# Fitting an antibody to a DUF7668 protein

The target is a DUF7668 domain-containing protein from Gammaproteobacteria. Its binding site combines a helical surface, bearing acidic and aromatic side chains, with the protein's N-terminus and nearby loops.

Target sequence: MKKPTIESSQEELIAFVRDWIDLCASGEAEYAFSFLDEPLDNSRSKWSLEDFEMVRFDHFGDNQLPVITSPLTVTGVLRNDIFEYDNGSGWGVEYDLPLNGVVSDFTLLFDFLKHGEDLRVILDDCHVM

The binder is an antibody Fv, starting from: VH: QVQLVQSGAEVKKPGASVKVSCKASGYTKTIHFLHWVRQAPGQRLEWMGWILLDDGSTKYSQKFQGRVTITRDTSASTAYMELSSLRSEDTAVYYCAGESKSGDLRLVFAYWGQGTLVTVSS VL: DIQMTQSPSTLSASVGDRVTITCRASQSIYSELAWYQQKPGKAPKLLIYDGKKLASGVPSRFSGSGSGTEFTLTISSLQPDDFATYYCQQEYTPPATFGQGTKVEIK

The predicted pose of the binder on its target:
Amino acid sequence: MKKPTIESSQEELIAFVRDWIDLCASGEAEYAFSFLDEPLDNSRSKWSLEDFEMVRFDHFGDNQLPVITSPLTVTGVLRNDIFEYDNGSGWGVEYDLPLNGVVSDFTLLFDFLKHGEDLRVILDDCHVM
Amino acid sequence: QVQLVQSGAEVKKPGASVKVSCKASGYTKTIHFLHWVRQAPGQRLEWMGWILLDDGSTKYSQKFQGRVTITRDTSASTAYMELSSLRSEDTAVYYCAGESKSGDLRLVFAYWGQGTLVTVSS
Amino acid sequence: DIQMTQSPSTLSASVGDRVTITCRASQSIYSELAWYQQKPGKAPKLLIYDGKKLASGVPSRFSGSGSGTEFTLTISSLQPDDFATYYCQQEYTPPATFGQGTKVEIK
Repeated sequence: MKKPTIESSQEELIAFVRDWIDLCASGEAEYAFSFLDEPLDNSRSKWSLEDFEMVRFDHFGDNQLPVITSPLTVTGVLRNDIFEYDNGSGWGVEYDLPLNGVVSDFTLLFDFLKHGEDLRVILDDCHVM
Repeated sequence: QVQLVQSGAEVKKPGASVKVSCKASGYTKTIHFLHWVRQAPGQRLEWMGWILLDDGSTKYSQKFQGRVTITRDTSASTAYMELSSLRSEDTAVYYCAGESKSGDLRLVFAYWGQGTLVTVSS
Repeated sequence: DIQMTQSPSTLSASVGDRVTITCRASQSIYSELAWYQQKPGKAPKLLIYDGKKLASGVPSRFSGSGSGTEFTLTISSLQPDDFATYYCQQEYTPPATFGQGTKVEIK
């Protein structure tokens, strides 16, 4: 799996998020999180794997952590979207998070922000849309 | 340049443990994960586990879970792999291998130690 | 785990021959395949990554092709230094898994 660069296409940015979720679904979440960078905004901390688990646990409220399902195996309409920030700083990708074998309304927001010849990969948010 | 230099060959009896070292030199900041891979005589390469050098977190192959421990000493630029409860089937050359931080070299082993022969004989 | 299968197991060739080695993955790995060269008593050396990209210092007679589940390493004109064992390795998802190897021998 490859970390995106400033030369990555929009399709490649969406594919990165898909493959990142697939890593989480396959028991490789620690490896997936190794791709994430520190937010540029000093008001936020980088998401930890524990943060990611807790937000899902708290939201569903049934004392069971919902199981992340690979986007590659789920049936149904799996929504994703990419937008370019007006200030030219980079792109945002929204991607529905499959849970317990089905598409869910729980959504990831990734930022891909320019830094030299690289993109900083930031998990910005994870919540119900 | 990155160089990985491993400790010397070892002869062990069944039931013993072995600890192999891997010292990094040069531009070691380019290494993201350090992996351990072994090769039994005439066999394919077999992944054993990794350590993320930034925070020391580890993951082990299910085959070796409970017998392998990977550690690091950041002050010495050295990683260690310890394999316990040795059997004759553990006779192999053990390699440390570096995964680069470069985005298109992820899960690719660009840097290799010279290998350490571990012989397990009764 | 993603299983990697190489063919042939052994290949006899002469200097100047075109050599082709194939690797098959048990599921799609897109383009994410590495090739290594290993000589007796030596560590593996990275030749090709991401299916087709040459590693630094690797001669241009080495090339990689393929995608999905089928991949090929080609040596366009075999040189004396190229008699070795070659391994493919999928780089798509942990754990890293390797093919069983292809030994290229002098004819």

Binder residues are marked HC for heavy chain or LC for light chain, and numbering runs sequentially along each chain. Every structure and binding effect described here is computed rather than measured. Each round is compared with the baseline, the best design up to that point.

## 1. HC Arg106Ser and LC Pro94Asn

HC Arg106 lies against target Tyr31 and Phe35 and hydrogen-bonds to Ser34, while LC Pro94 rests on target Glu28 and Tyr31. Could serine and asparagine give the binder a tighter hold?

Prediction: No, a much looser hold.

The variant cannot be placed reliably on the target. Both mutations probably remove packing around target Tyr31, though their effects cannot be separated.

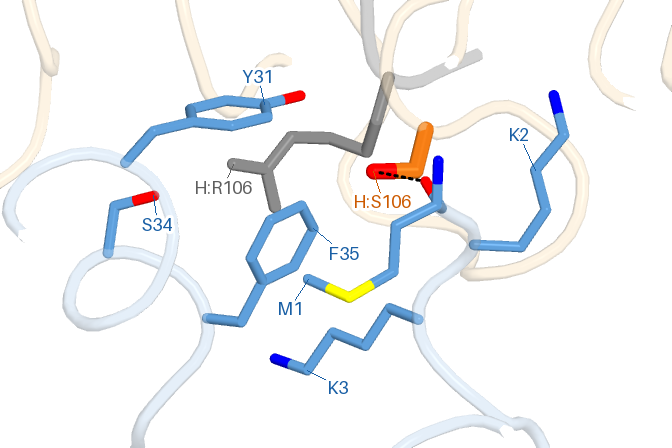
HC Arg106Ser, with the old side chain gray, the new one orange, and target residues including Tyr31, Ser34 and Phe35 blue. These views use one predicted model apiece and draw its polar contacts as dashes; the text follows the consensus of the predictions, so the two can differ.

## 2. HC Glu99Arg and LC Glu91Asn

HC Glu99 hydrogen-bonds to target Tyr31, and LC Glu91 pairs backbone to backbone with target Met1. Which binds more strongly, the arginine and asparagine variant or the baseline?

Prediction: The baseline, by a wide margin.

No dependable binding geometry emerges. A backbone bond can in principle survive a side-chain swap, so suspicion falls more on the arginine, which replaces a hydrogen-bond acceptor with a longer, positive donor.

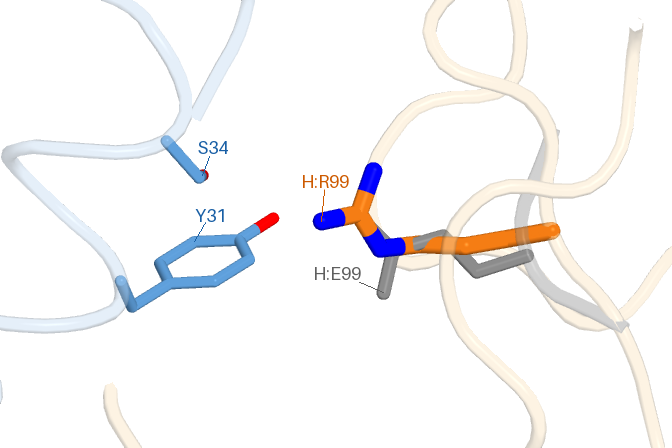
HC Glu99Arg overlaid on the earlier pose, beside target Tyr31 and Ser34.

## 3. HC Arg106Tyr

Here a lone tyrosine replaces the arginine that contacts target Tyr31, Ser34 and Phe35. Is binding better afterward, or not?

Prediction: It is far worse.

The antibody has no convincing position on the target. An aromatic ring might seem suited to aromatic neighbors, but it probably cannot reproduce arginine's flexible reach, charge and hydrogen bonding.

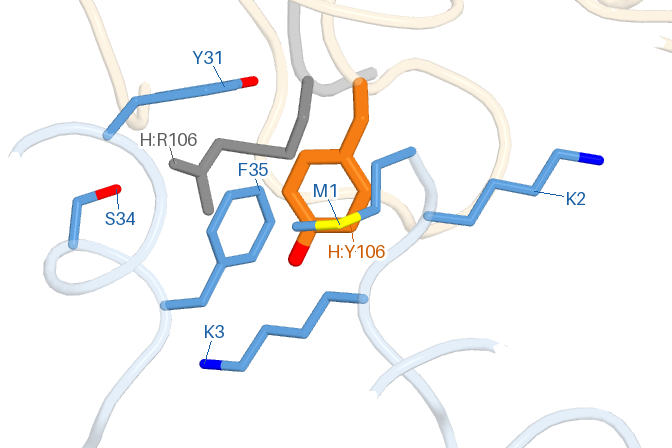
HC Arg106Tyr near target Tyr31, Ser34 and Phe35.

## 4. HC Glu99Asp and LC Asp50Val

Aspartate shortens the side chain that bonds to target Tyr31. Valine replaces LC Asp50, which lies against target Lys2 in a salt bridge. Is the pair deleterious to binding?

Prediction: Yes, severely.

The new contacts are uncertain. Valine cannot form a salt bridge, and the shorter acid may fall short of the tyrosine, so either mutation could be responsible.

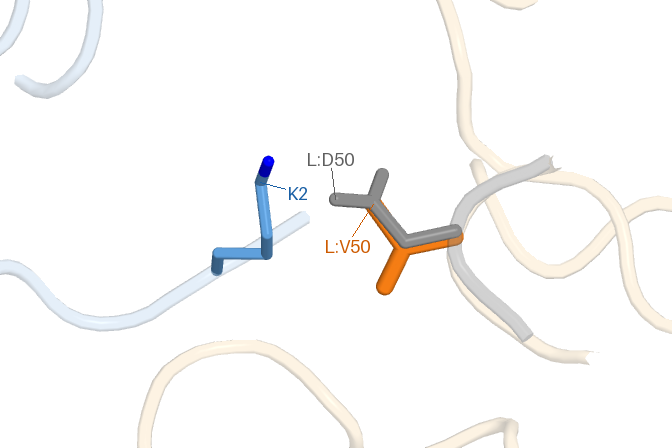
LC Asp50Val overlaid on the earlier pose, beside target Lys2.

## 5. HC Leu107Ala

HC Leu107, in the CDR-H3 loop, only grazes target Tyr31. Does trimming it to alanine reduce the binder's hold?

Prediction: Yes, the hold is greatly reduced.

No well-defined complex results, and so slight a contact does not explain the loss. The leucine may brace the loop that presents HC Arg106.

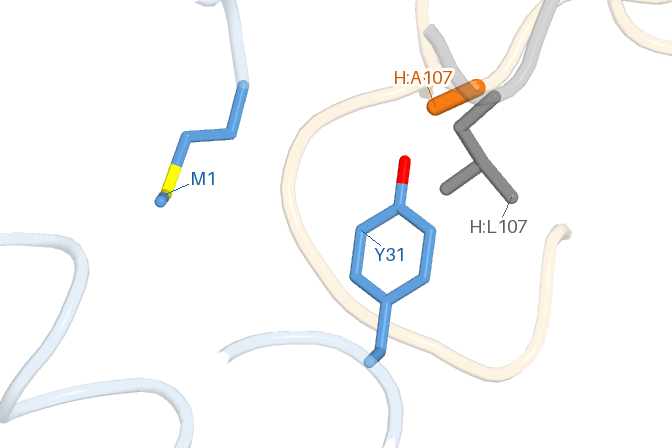
HC Leu107Ala overlaid on the earlier pose, with target Met1 and Tyr31.

## 6. LC Pro95Lys

LC Pro95, in CDR-L3, brushes target Glu28. What does a lysine near that acid do to binding?

Prediction: It weakens binding sharply.

With the antibody's placement unresolved, there is no evidence of a new salt bridge. Proline restricts the backbone, and its likely role in shaping the loop may outweigh any charge attraction.

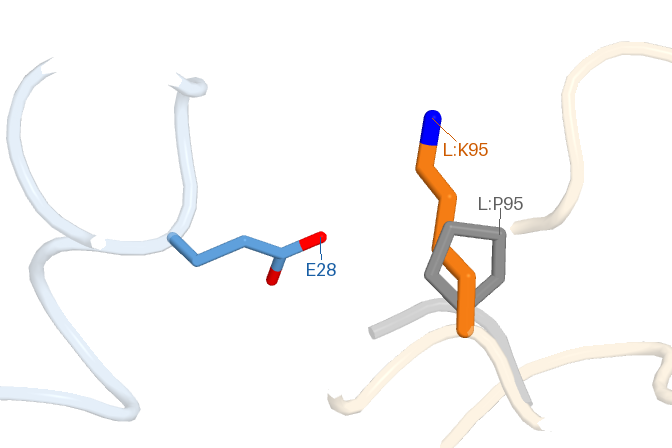
LC Pro95Lys beside target Glu28.

## 7. HC Asp55Thr

HC Asp55 sits in CDR-H2 without a consistent target partner. Could threonine here tighten the hold?

Prediction: Yes, a tighter hold, and this variant becomes the baseline.

Threonine has no consistent partner either, and LC Tyr92 loses its hydrogen bond to target Asp22, so the contacts do not explain the gain. Shedding a negative charge may help against this acidic target.

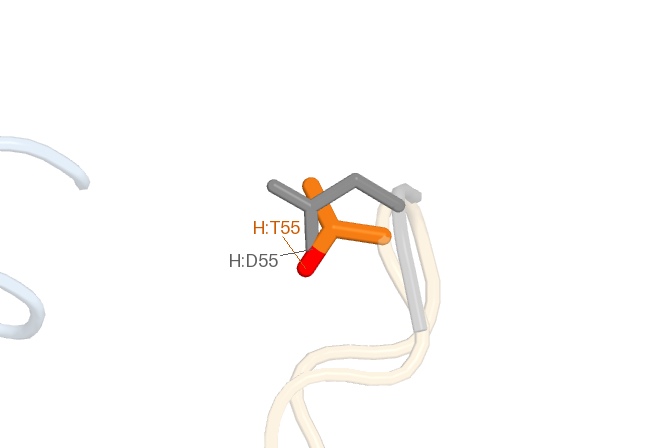
HC Asp55Thr, with no target residue near enough to draw.

## 8. LC Tyr92Ile

In the new baseline, LC Tyr92 shares a backbone hydrogen bond with target Met1, and both touches and hydrogen-bonds to target Asp19. Which binds more strongly, the isoleucine variant or the baseline?

Prediction: The baseline, by far.

The variant lacks a trustworthy bound structure. Isoleucine has neither ring nor hydroxyl to offer the aspartate, and its branching may disturb the backbone pairing.

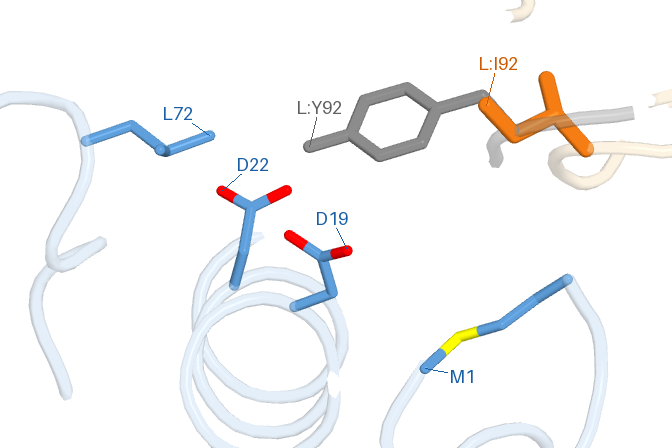
LC Tyr92Ile with target Met1, Asp19 and Asp22.

## 9. HC Gly103Leu and LC Thr93Leu

HC Gly103 bonds backbone to backbone with target Lys3, while LC Thr93 lightly touches target Met1 and Leu23. Is binding better with leucine at both positions, or not?

Prediction: It is much worse.

No new contacts can be assigned with confidence. Either leucine may crowd the interface, and glycine may permit a backbone shape that other residues resist.

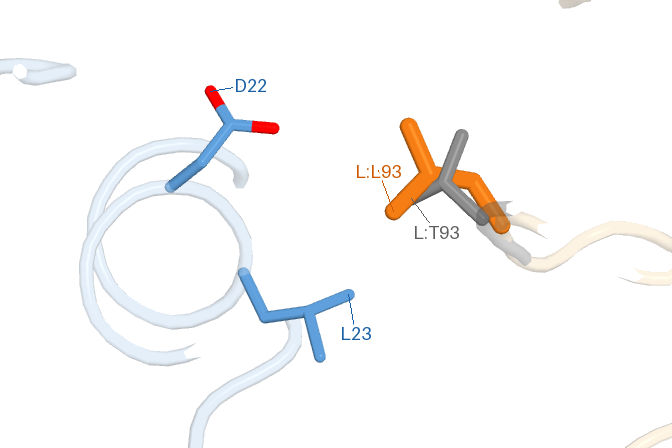
LC Thr93Leu near target Asp22 and Leu23.

## 10. HC Phe33Ile and LC Lys52Ser

HC Phe33, in CDR-H1, presses against target Tyr31 and Ser34, whereas LC Lys52 makes no lasting target contact. Is switching to isoleucine and serine deleterious?

Prediction: No, it is advantageous, and both mutations join the baseline.

HC Ile33 retains packing with target Tyr31 but not Ser34, and HC Trp50 now reaches that tyrosine too. LC Ser52 remains unengaged. The smaller isoleucine may let the tryptophan settle closer, although neither mutation is tested alone.

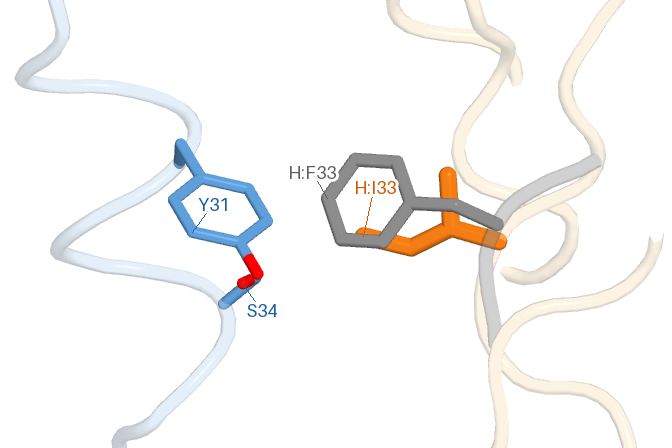
HC Phe33Ile beside target Tyr31 and Ser34.

## 11. HC His32Lys and HC Arg106Leu

HC His32 hydrogen-bonds to the backbone of target Ser34. HC Arg106 bonds to the same serine and leans on target Phe35. Do lysine and leucine reduce the hold?

Prediction: Yes, drastically.

The bound arrangement becomes unclear. Leucine's side chain cannot hydrogen-bond, which fits the earlier losses on replacing this arginine, but the lysine may contribute too.

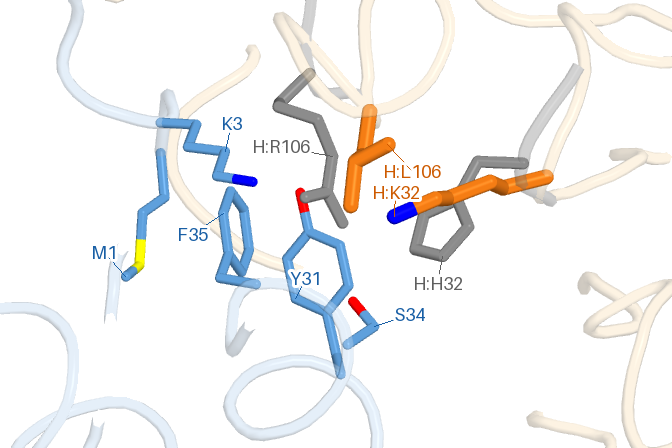
HC Arg106Leu and HC His32Lys around target Tyr31, Ser34 and Phe35.

## 12. HC Leu52Ile

HC Leu52, in CDR-H2, skims target Glu30 and Ser34. What does its isomer, isoleucine, do to binding?

Prediction: It weakens binding greatly.

HC Ile52 now sits against target Glu30, while HC Trp50 loses its packing there. Moving the branch closer to the backbone seems to trade a valuable tryptophan contact for a poorer one.

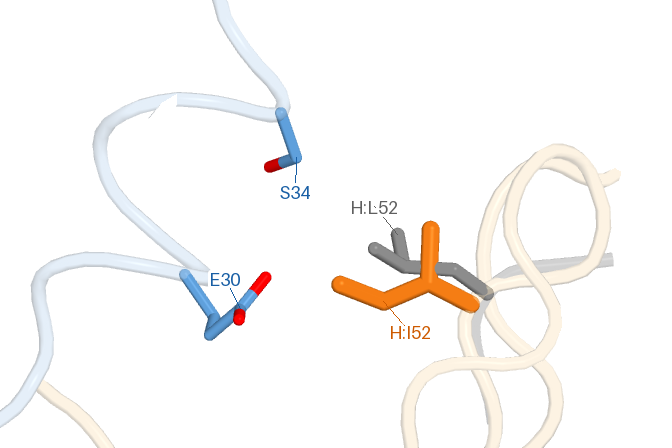
HC Leu52Ile with target Glu30 and Ser34.

## 13. HC Ser57Thr and LC Thr93Asp

HC Ser57 just reaches target Glu30, and LC Thr93 makes glancing contact with target Met1 and Leu23. Could threonine and aspartate give a tighter hold?

Prediction: No, a far looser one.

The variant finds no reliable fit. Aspartate may be unwelcome beside a hydrophobic leucine on an acidic helix, and threonine's extra methyl could crowd CDR-H2.

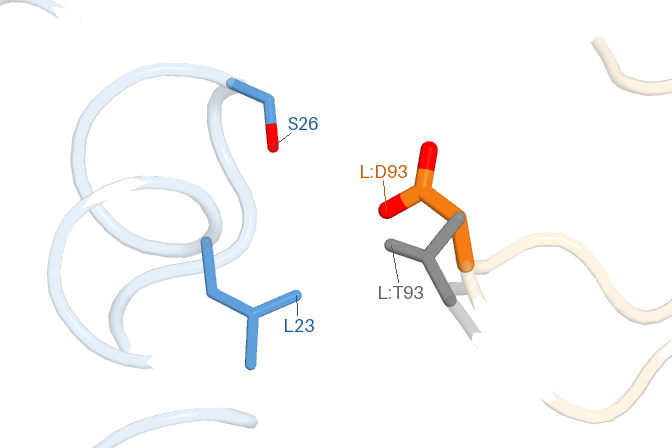
LC Thr93Asp overlaid on the earlier pose, near target Leu23 and Ser26.

## 14. HC Gly103Ser and HC Leu107Phe

Both residues hydrogen-bond through their backbones in this baseline, HC Gly103 to target Lys3 and HC Leu107 to target Tyr31. Which binds more strongly, the bulkier variant or the baseline?

Prediction: The baseline is much stronger.

The variant's contacts cannot be pinned down. Since shrinking HC Leu107 also fares poorly, CDR-H3 may need closely fitted side chains to keep its backbone aligned.

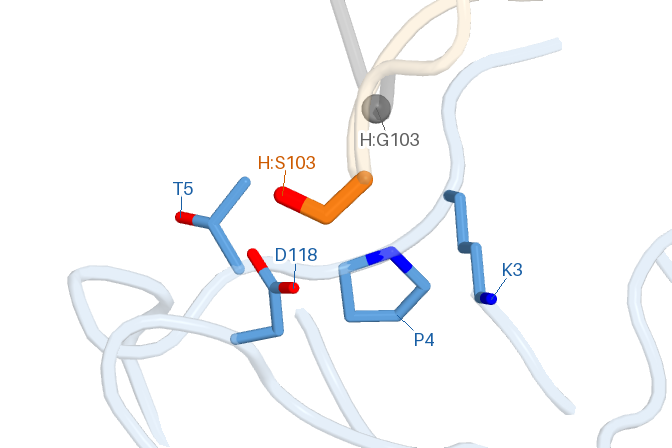
HC Gly103Ser near target Lys3, Pro4 and Thr5.

## 15. HC Arg106His and LC Glu32His

HC Arg106 engages target Ser34 and Phe35. LC Glu32 nestles against target Met1 and Lys2 and hydrogen-bonds to their backbones. Is binding better with two histidines, or not?

Prediction: It is far worse.

No clear binding mode appears. Histidine is shorter than arginine and lacks the negative charge that probably suits glutamate to the target's N-terminus, so both patches may suffer.

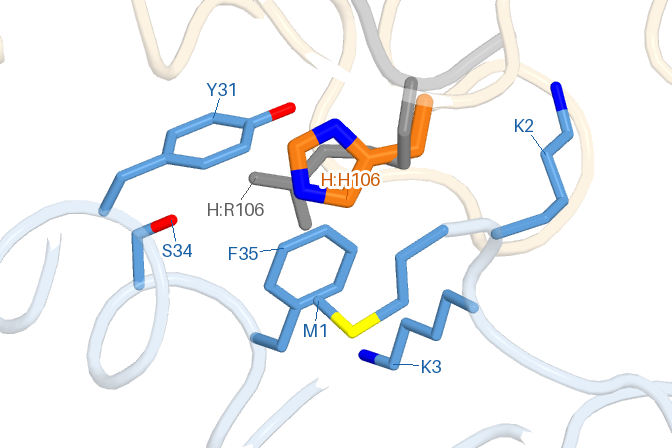
HC Arg106His with target Tyr31, Ser34 and Phe35.

## 16. HC Ile33Leu and HC Gly103Glu

HC Ile33 rests on target Tyr31, and HC Gly103 holds the backbone of target Lys3. Are leucine and glutamate deleterious here?

Prediction: Yes, strongly.

The complex is too uncertain to read. Every replacement of this glycine accompanies a large loss, suggesting little room for a side chain, but each comes with a second mutation.

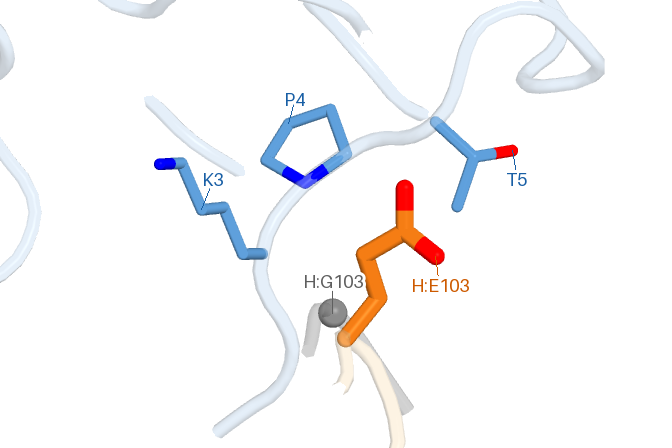
HC Gly103Glu beside target Lys3, Pro4 and Thr5.

## 17. HC Asp54Glu and HC Ser57Ala

In CDR-H2, HC Asp54 has no regular target partner, and HC Ser57 only brushes target Glu30. Does lengthening the acid and removing the hydroxyl reduce the hold?

Prediction: No, the hold becomes firmer, and both mutations are kept.

HC Glu54 forms a salt bridge with target Lys46, despite approaching the like-charged target Glu38. HC Ala57 keeps its light contact, and HC Leu52 settles onto target Ser34. Meanwhile, target Lys2 loses its backbone bond to LC Glu32 and its packing with LC Asp50. Glutamate's longer reach plausibly helps, though alanine may share the credit.

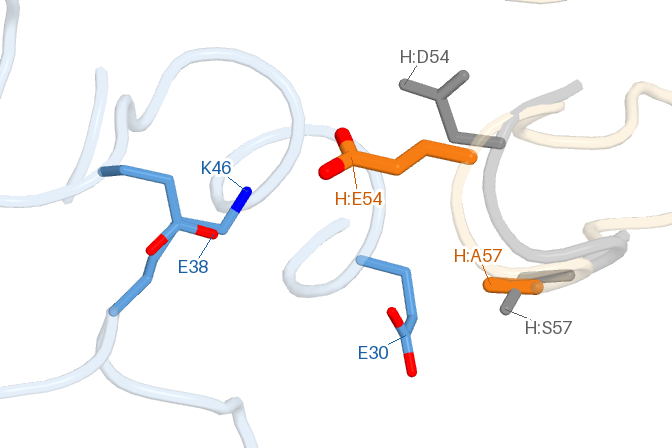
HC Asp54Glu and HC Ser57Ala with target Glu30, Glu38 and Lys46.

## The final design

The best design carries HC Phe33Ile, HC Asp54Glu, HC Asp55Thr, HC Ser57Ala and LC Lys52Ser. It is predicted to bind far better than the starting antibody, with a confidently modelled interface.

Final sequence: VH: QVQLVQSGAEVKKPGASVKVSCKASGYTKTIHILHWVRQAPGQRLEWMGWILLETGATKYSQKFQGRVTITRDTSASTAYMELSSLRSEDTAVYYCAGESKSGDLRLVFAYWGQGTLVTVSS VL: DIQMTQSPSTLSASVGDRVTITCRASQSIYSELAWYQQKPGKAPKLLIYDGSKLASGVPSRFSGSGSGTEFTLTISSLQPDDFATYYCQQEYTPPATFGQGTKVEIK

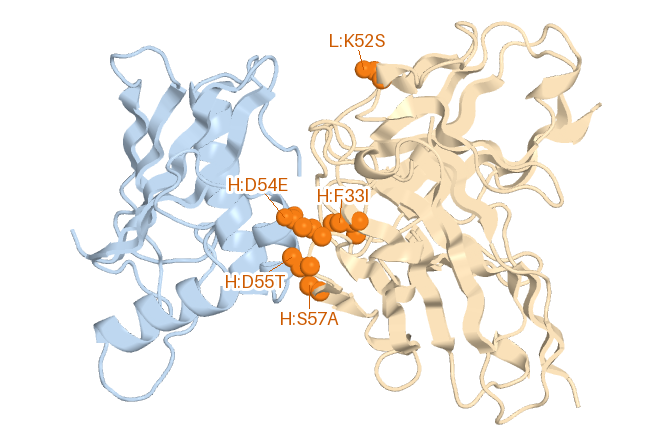
The final complex, with the target pale blue, the binder pale orange and side chains that differ from the start as orange spheres.

## What this target wants

The predictions favor a binder that surrounds target Tyr31. HC Ile33, HC Trp50 and LC Pro94 supply nonpolar packing, while HC Glu99 and the backbone of HC Leu107 supply hydrogen bonds. Alongside, HC Arg106 spans target Ser34 and Phe35, and HC His32 and HC Leu52 also meet that serine.

At the target's N-terminus, the favored design pairs backbones through HC Gly103, LC Glu91 and LC Tyr92, supported by the acids LC Glu32 and LC Asp50. Elsewhere it matches charges, HC Lys59 with target Glu28 and HC Glu54 with target Lys46.

Single mutations argue for keeping HC Arg106, HC Leu107, HC Leu52, LC Tyr92 and LC Pro95, even where their contacts look minor. Paired mutations warn, less directly, against enlarging HC Gly103, replacing LC Thr93 or altering the acids that face target Tyr31 and the N-terminus. The predicted gains come from variants that preserve these residues while placing a smaller hydrophobic side chain at HC position 33 or adjusting charge and reach at the edge of CDR-H2.